**Client:** This site on a PRC-barrel domain-containing protein mixes hydrophobic side chains with long charged ones and exposed backbone. How can a nanobody cover the greasy parts while satisfying the polar groups beside them?

The target: MGVVEETQVVKNTTFLPATEIKGSRVVNVKEENLGKIEEIMIDLERGRVAYAVLSFGGLLGIGNKKFAIPWESLERNRDDYILRVDKSVLEKSEGFEKEEWSLNRDELANVYKRFGIQPYWK

The starting nanobody: QLQLVESGGGLVQAGGSLRLSCTASGSTFTMGWFRQGPGKEREFVAVINGYSGSTYYVDSVKGRFTISRDNAKNTLYLQMNSLKSEDTAVYYCAAQQVLSVSGLDYWGKGTRVTVSS

Modelled complex:
């Protein structure tokens, strides 16, 4: 008699609490740690997650870099999220300050464009 | 400093095709094409992510243009089919090596495409 592993149940779950997504580890395809999902930004008009705020580097969240990541760029894998980028790209990038992570529609369109993803509202 | 060199522009009759190339001197995160028509501001055409392969096109070229890249050669392509006179422009290759809030950091000198009716 086979026993269903907890990891398979989580992997195939259609819905998750927002509190389980926030704080999740983000890795790349080489399994290098890219940081964590610090915040999930919800498009209230369209009822979906628009982008995540990735917290990369820093000590205790101080001095770390923030990146806006289109939701479509994150793939859930077990307890982690995968972002297809080399760690060195993020290390060399400036990121943005905490107060800048609330984007307007034009700024978000630019984020989507930089990741090569068509904005979902167009 | 990253250098981008475009080629493949020329004169073509409406309905025809052209393929543009852009060779980068190093690896990039995202590469794309922009264009500037006569008397117009530079406008976005298409972009491709070098890691995910994801693409995004301006509406006016969807279904007619295809962006692609060969990462081994650091070369970006734009296949342009069913060309219209409105596609007449200087086409610029652009790239980011890293994520930048200010946008694309590197630009080629451009290659001219003229579509005759």
């Amino acid at each position: 008699m086979g026993v269903v592993e907890e990891t398979q149940v989580v992997k195939n779950t259609t819905f998750l609490p927002a509190t389980e997504i926030k704080g999740s580890r983000v890795v790349n395809v080489k399994e290098e740690n890219l940081g964590k999902i610090e915040e999930i930004m919800i498009d209230l008009e369209r009822g979906r997650v628009a982008y995540a705020v990735l917290s990369f580097g820093g000590l205790l969240g101080i001095g770390n870099k923030k990146f806006a990541i289109p939701w479509e760029s994150l793939e859930r894998n077990r307890d982690d999220y995968i972002l297809r980028v080399d760690k060195s790209v993020l290390e060399k990038s400036e990121g943005f300050e905490k107060e800048e992570w609330s984007l307007n529609r034009d700024e978000l369109a630019n984020v989507y464009k930089r990741f090569g993803i068509q904005p979902y509202w167009k | 400093q990253l250098q981008l060199v475009e080629s493949g522009g020329g004169l073509v009759q409406a309905g025809g095709s052209l393929r543009l190339s852009c060779t980068a001197s190093g690896s990039t995160f995202t590469m794309g094409w922009f264009r500037q028509g006569p008397g117009k501001e530079r406008e976005f055409v298409a972009v491709i992510n070098g890691y995910s392969g994801s693409t995004y096109y301006v509406d006016s070229v969807k279904g007619r243009f295809t962006i692609s890249r060969d990462n081994a050669k650091n070369t970006l392509y734009l296949q342009m089919n069913s060309l219209k006179s409105e596609d007449t422009a200087v086409y610029y290759c652009a790239a980011q090596q890293v994520l930048s809030v200010s946008g694309l950091d590197y630009w080629g000198k451009g290659t001219r495409v003229t579509v005759s009716s």

**Consultant:** At the start, binder F29 and L99 lie against target F115, binder Y51 covers target R84 to D86, and binder Y56 rests along target G116 to P119. Numbering is sequential along each chain, not an antibody scheme. Every structure here, and every gain, loss or unchanged result, is a computed estimate rather than a measurement.

**Client:** What does N49V/L99H do?

**Consultant:** It ranks far worse than the start, with no reliable pose. Binder N49 originally hydrogen-bonds to the backbone of target F115, while L99 nestles against target F67 and F115. Valine cannot make that side-chain bond and histidine is more polar than leucine, so either mutation could be responsible.

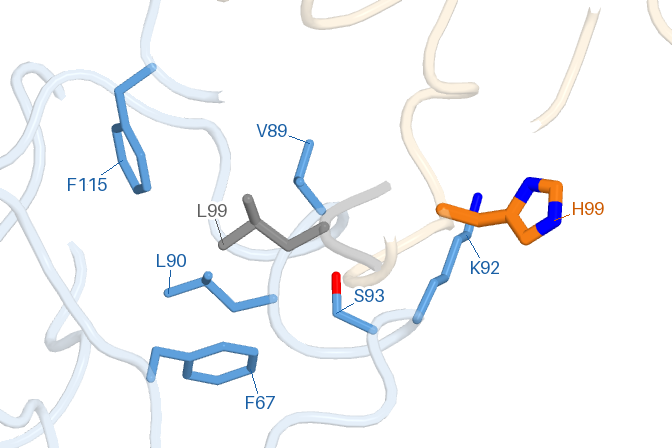
L99H laid onto the earlier pose near target F67 and F115, with the old side chain gray, the new one orange and target residues blue. These views use one predicted model apiece and draw its polar contacts as dashes; the description keeps to bonds found in a majority of the models.

**Client:** And S100G?

**Consultant:** The ranking is essentially unchanged, so S100 stays. Serine and glycine alike only graze target R114.

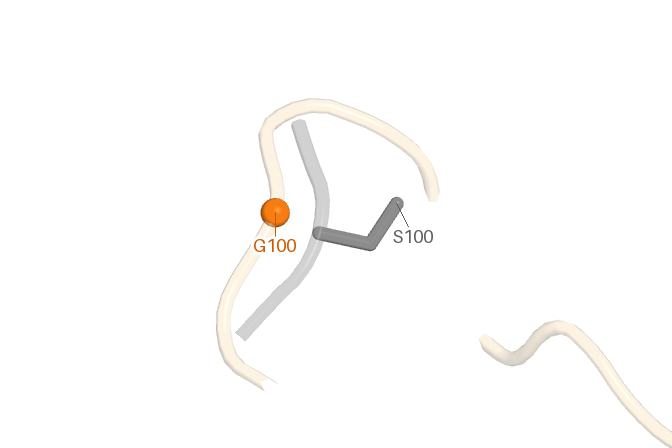
S100G, with no target residue close enough to draw.

**Client:** How does T55L fare?

**Consultant:** It is computed to be highly unfavorable. T55 shares a backbone-to-backbone hydrogen bond with target G116, and the variant cannot be placed with confidence. Leucine has the same backbone groups, so that contact alone doesn't explain the drop.

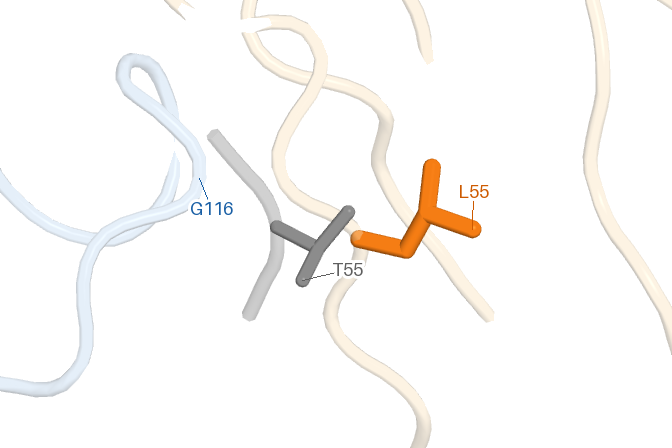
T55L beside target G116.

**Client:** What about Y51I?

**Consultant:** This variant ranks far worse. Tyrosine spreads over target R84, V85, D86 and V89 and hydrogen-bonds to D86. Isoleucine, which gives no dependable pose, probably lacks the necessary reach or polarity.

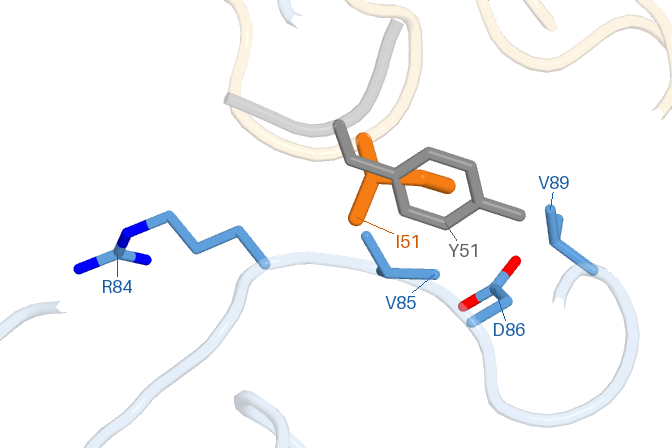
Y51I with target R84, V85, D86 and V89.

**Client:** What happens with T30H?

**Consultant:** It ranks much worse, and its pose is uncertain. T30 hydrogen-bonds to the backbone of target R114, and a ring may not fit so close to the target's main chain.

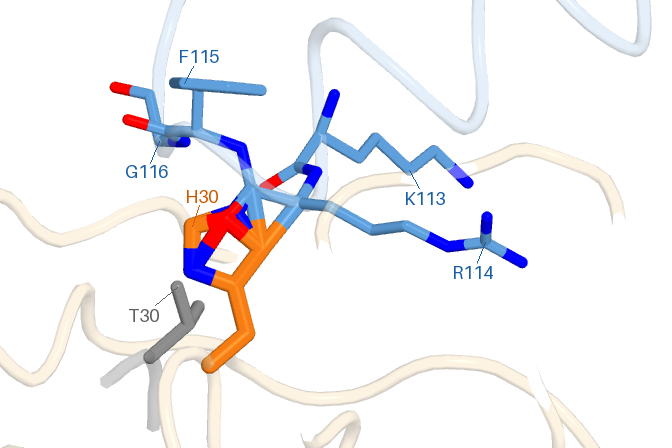
T30H near target R114 and F115.

**Client:** And Y56E?

**Consultant:** The mutation is computed to be strongly unfavorable, so the start remains the best design so far. Y56 lies across target K113 and G116 to P119, whereas glutamate yields no trustworthy pose. A flexible, charged side chain seems a poor substitute for that broad ring.

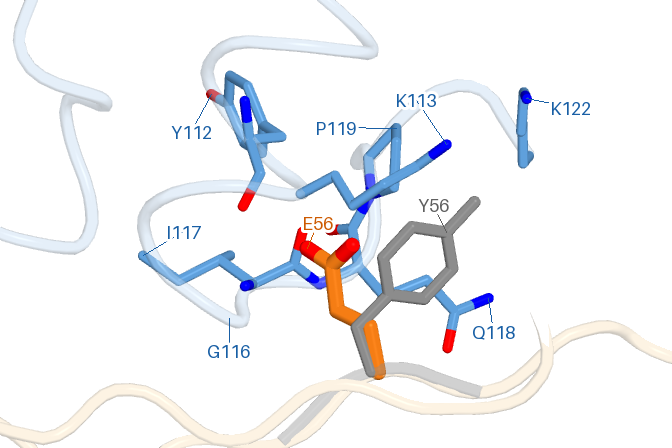
Y56E laid onto the earlier pose, near target K113, Q118 and P119.

**Client:** What does Q96V bring?

**Consultant:** It ranks better and is carried forward. Glutamine hardly reaches target R114, but valine packs against it, plausibly using the arginine's hydrocarbon stem. Binder D105 also gains a salt bridge to R114, although the bond from binder T55 to target G116 is lost.

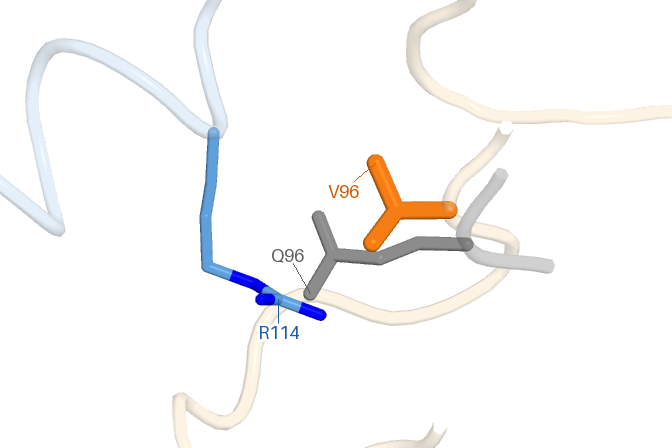
Q96V beside target R114.

**Client:** On that background, how is Y51V?

**Consultant:** It ranks worse. Valine keeps contact with target R84 but gives up V85, V89 and D86, including the hydrogen bond. Like isoleucine, it offers the aspartate no polar partner.

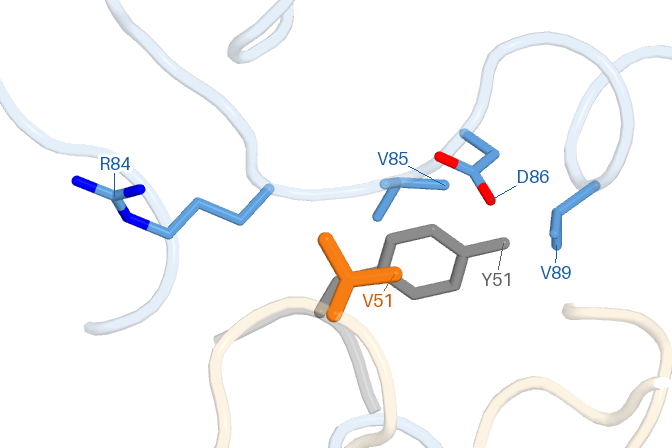
Y51V with target R84, V85, D86 and V89.

**Client:** What about the isomer swap L99I?

**Consultant:** It is computed to be favorable and joins Q96V. Isoleucine retains the packing against target F67, L90 and F115 and the backbone bond to S93, and adds a backbone bond to R114. Binder V101 also settles against target V111 and R114, so branching nearer the backbone may seat the loop better.

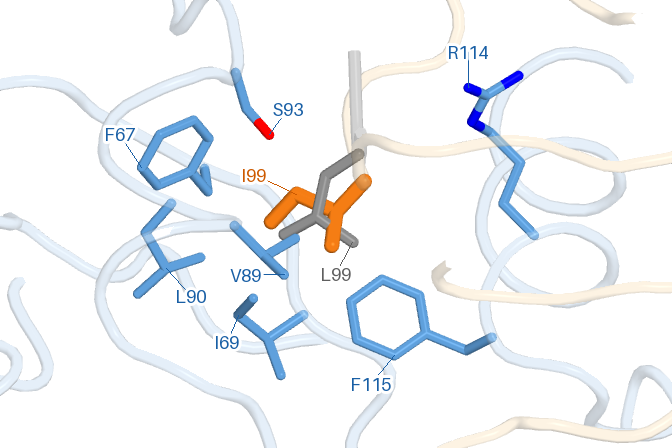
L99I among target F67, L90, S93 and F115.

**Client:** And G103D?

**Consultant:** That ranks worse than the best design so far. D103 bonds to target R114 through its backbone, without forming a salt bridge. Meanwhile, binder I99 loses its bond to R114 and binder S100 its bond to target E94, suggesting a costly loop rearrangement.

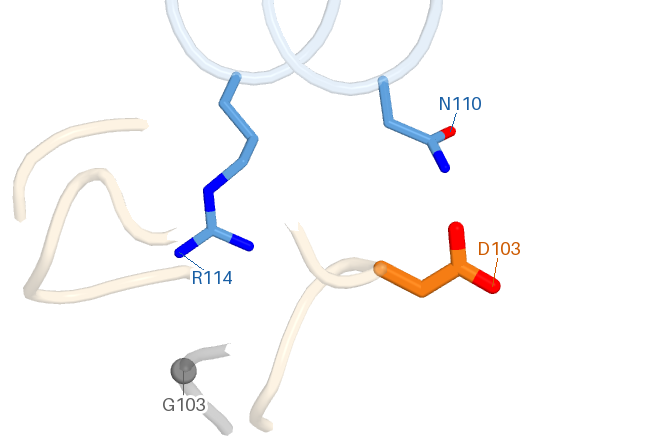
G103D near target N110 and R114, with the old binder laid onto the new pose.

**Client:** How does I99Q compare?

**Consultant:** It ranks worse. Glutamine abandons target F67, L90 and F115 and merely brushes S93 to G95 and R114. That hydrophobic patch appears to need a nonpolar partner.

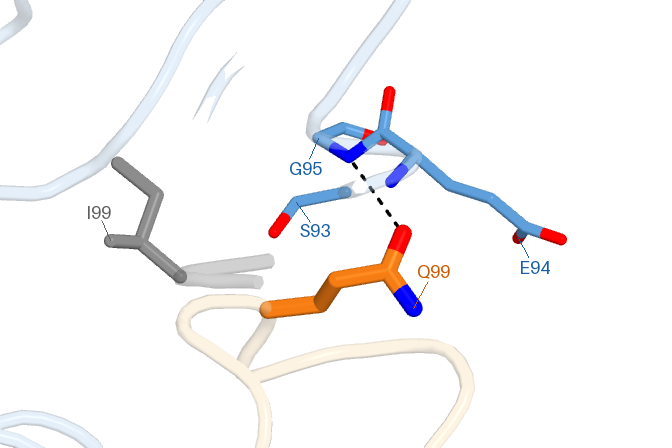
I99Q near target S93, E94 and G95, with the old binder laid onto the new pose.

**Client:** What does V98T do?

**Consultant:** It ranks better, giving a new best design so far. Threonine has nearly valine's shape and preserves the contacts with target K92, S93 and R114. Its hydroxyl adds a hydrogen bond to R114, a likely source of the gain.

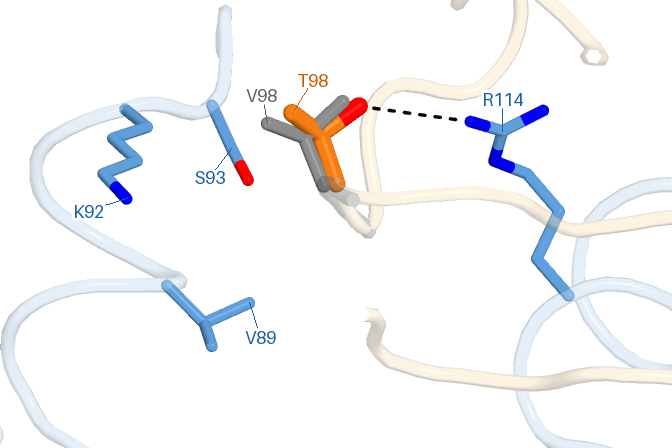
V98T with target K92, S93 and R114.

**Client:** And T30L?

**Consultant:** It is computed to be very unfavorable. Leucine still touches target R114 but loses the bond to its backbone, and binder F29 and Y56 shed contacts too. As with histidine, bulk may be the trouble.

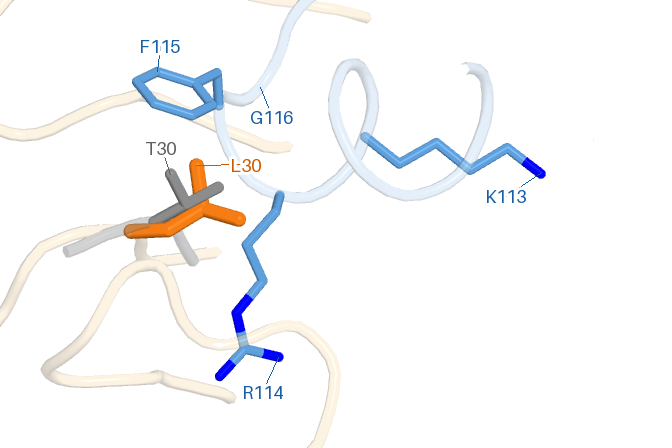
T30L near target R114 and F115.

**Client:** What comes of G103Y?

**Consultant:** The variant ranks far worse. In the best design so far, the glycine backbone hydrogen-bonds to target R114, which tyrosine only skims. The side-chain bond from binder T98 to R114 goes as well, so a large residue probably distorts this loop.

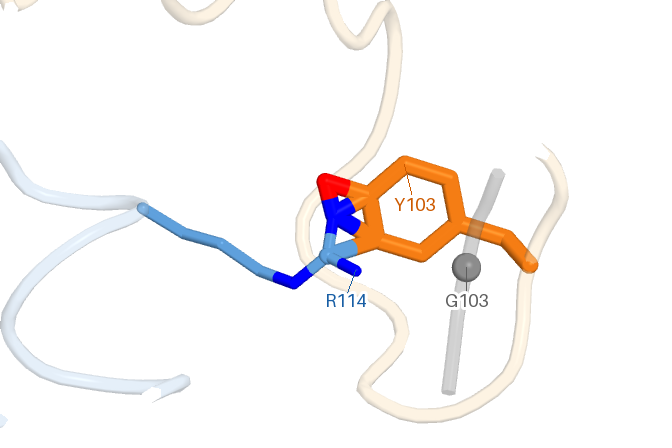
G103Y beside target R114.

**Client:** How about V47L/T98Y?

**Consultant:** Together they rank much worse. L47 adds contact with target K113, but Y98 lacks threonine's side-chain bond to target R114, and binder F29 leaves target V89. The effects of the two mutations cannot be separated.

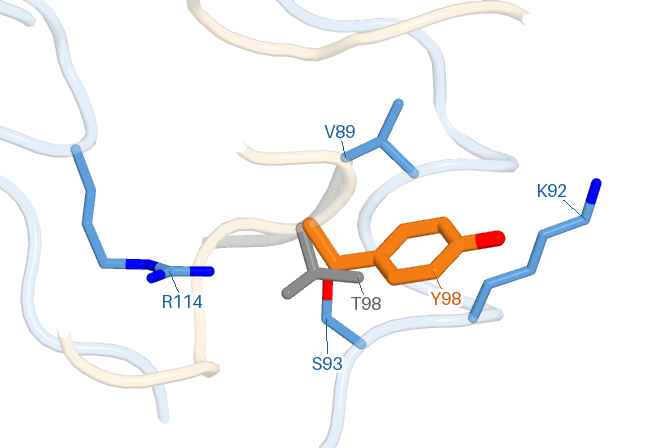
T98Y with target V89, K92, S93 and R114.

**Client:** What if leucine returns, with I99L?

**Consultant:** The reversal ranks worse. Leucine trades target F67 for V89, while binder T98 loses its side-chain bond to target R114. Shape seems to matter here as well as hydrophobicity.

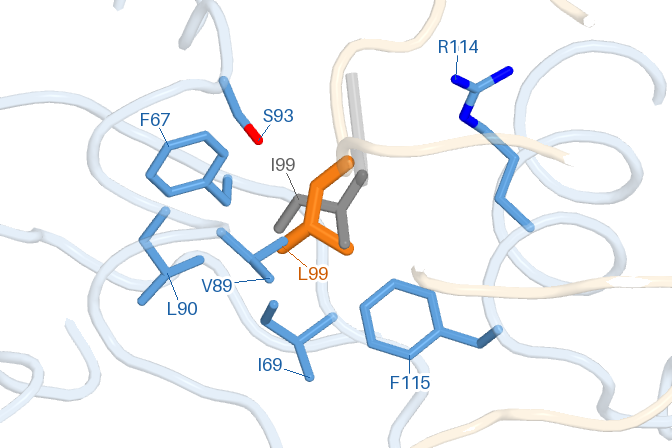
I99L among target F67, V89, L90 and F115.

**Client:** And S52Y?

**Consultant:** It is computed to be unfavorable. Serine touches only target R84; tyrosine also reaches S73 and F115 and bonds to the backbones of S73 and R84. However, binder N49 and T98 lose hydrogen bonds to target F115 and R114, respectively, which may outweigh the additions.

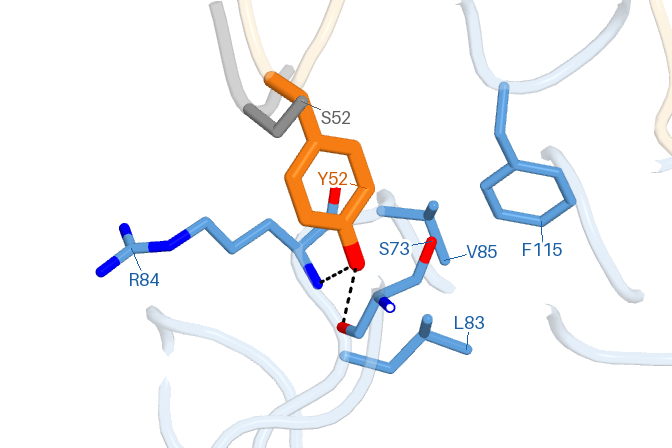
S52Y near target S73, R84 and F115.

**Client:** What does T30S/L104F do?

**Consultant:** This pair ranks better and is kept. The smaller S30 preserves the bond to the backbone of target R114. F104 lies against target K113 and R114, where leucine made only glancing contact with R114, and binder T55 regains its bond to target G116. Aromatic rings often suit long cationic side chains, but neither mutation can be credited alone.

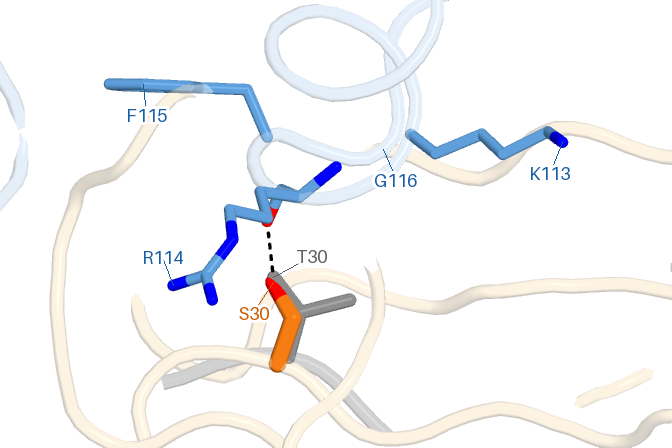
T30S near target K113, R114 and F115.

**Client:** And S30A/Y51N?

**Consultant:** It ranks about level and is not adopted. A30 touches target R114 without the hydrogen bond. N51 covers less than tyrosine but bonds to both the side chain and backbone of target D86. Each change may be harmless, or one may offset the other.

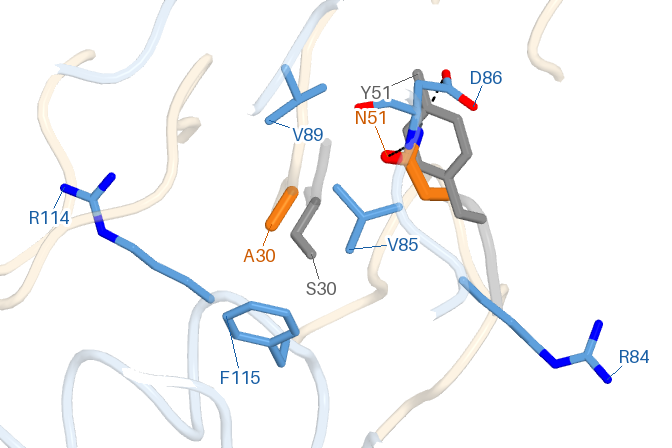
Y51N and S30A with target V85, D86 and R114.

**Client:** Which design comes out best overall?

**Consultant:** The one carrying T30S/Q96V/V98T/L99I/L104F, which ranks far better than the start and has a confidently predicted interface.

Its sequence: QLQLVESGGGLVQAGGSLRLSCTASGSTFSMGWFRQGPGKEREFVAVINGYSGSTYYVDSVKGRFTISRDNAKNTLYLQMNSLKSEDTAVYYCAAVQTISVSGFDYWGKGTRVTVSS

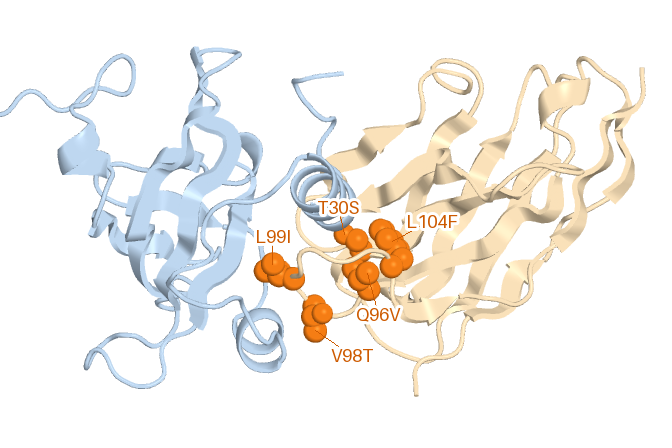
The whole final complex, with the target pale blue, the binder pale orange and side chains that differ from the start as orange spheres.

**Client:** So what does this target want from a binder?

**Consultant:** The predictions favor surrounding target R114 with both packing and polar partners: valine at binder position 96, threonine's hydroxyl at 98, the glycine backbone at 103 and aspartate at 105. Phenylalanine at 104 is favored in combination with serine at 30. For the hydrophobic patch around target F67 and F115, they prefer isoleucine at binder position 99 over leucine or glutamine.

They also favor a small residue at binder position 30, tyrosine at 56, threonine at 55, and a side chain at 51 that can hydrogen-bond to target D86. They argue against bulk at 30, 52 and 103, acids at 56 and 103, and purely aliphatic residues at 51. Added contacts seem worthwhile mainly when the network around target R114 and F115 holds together.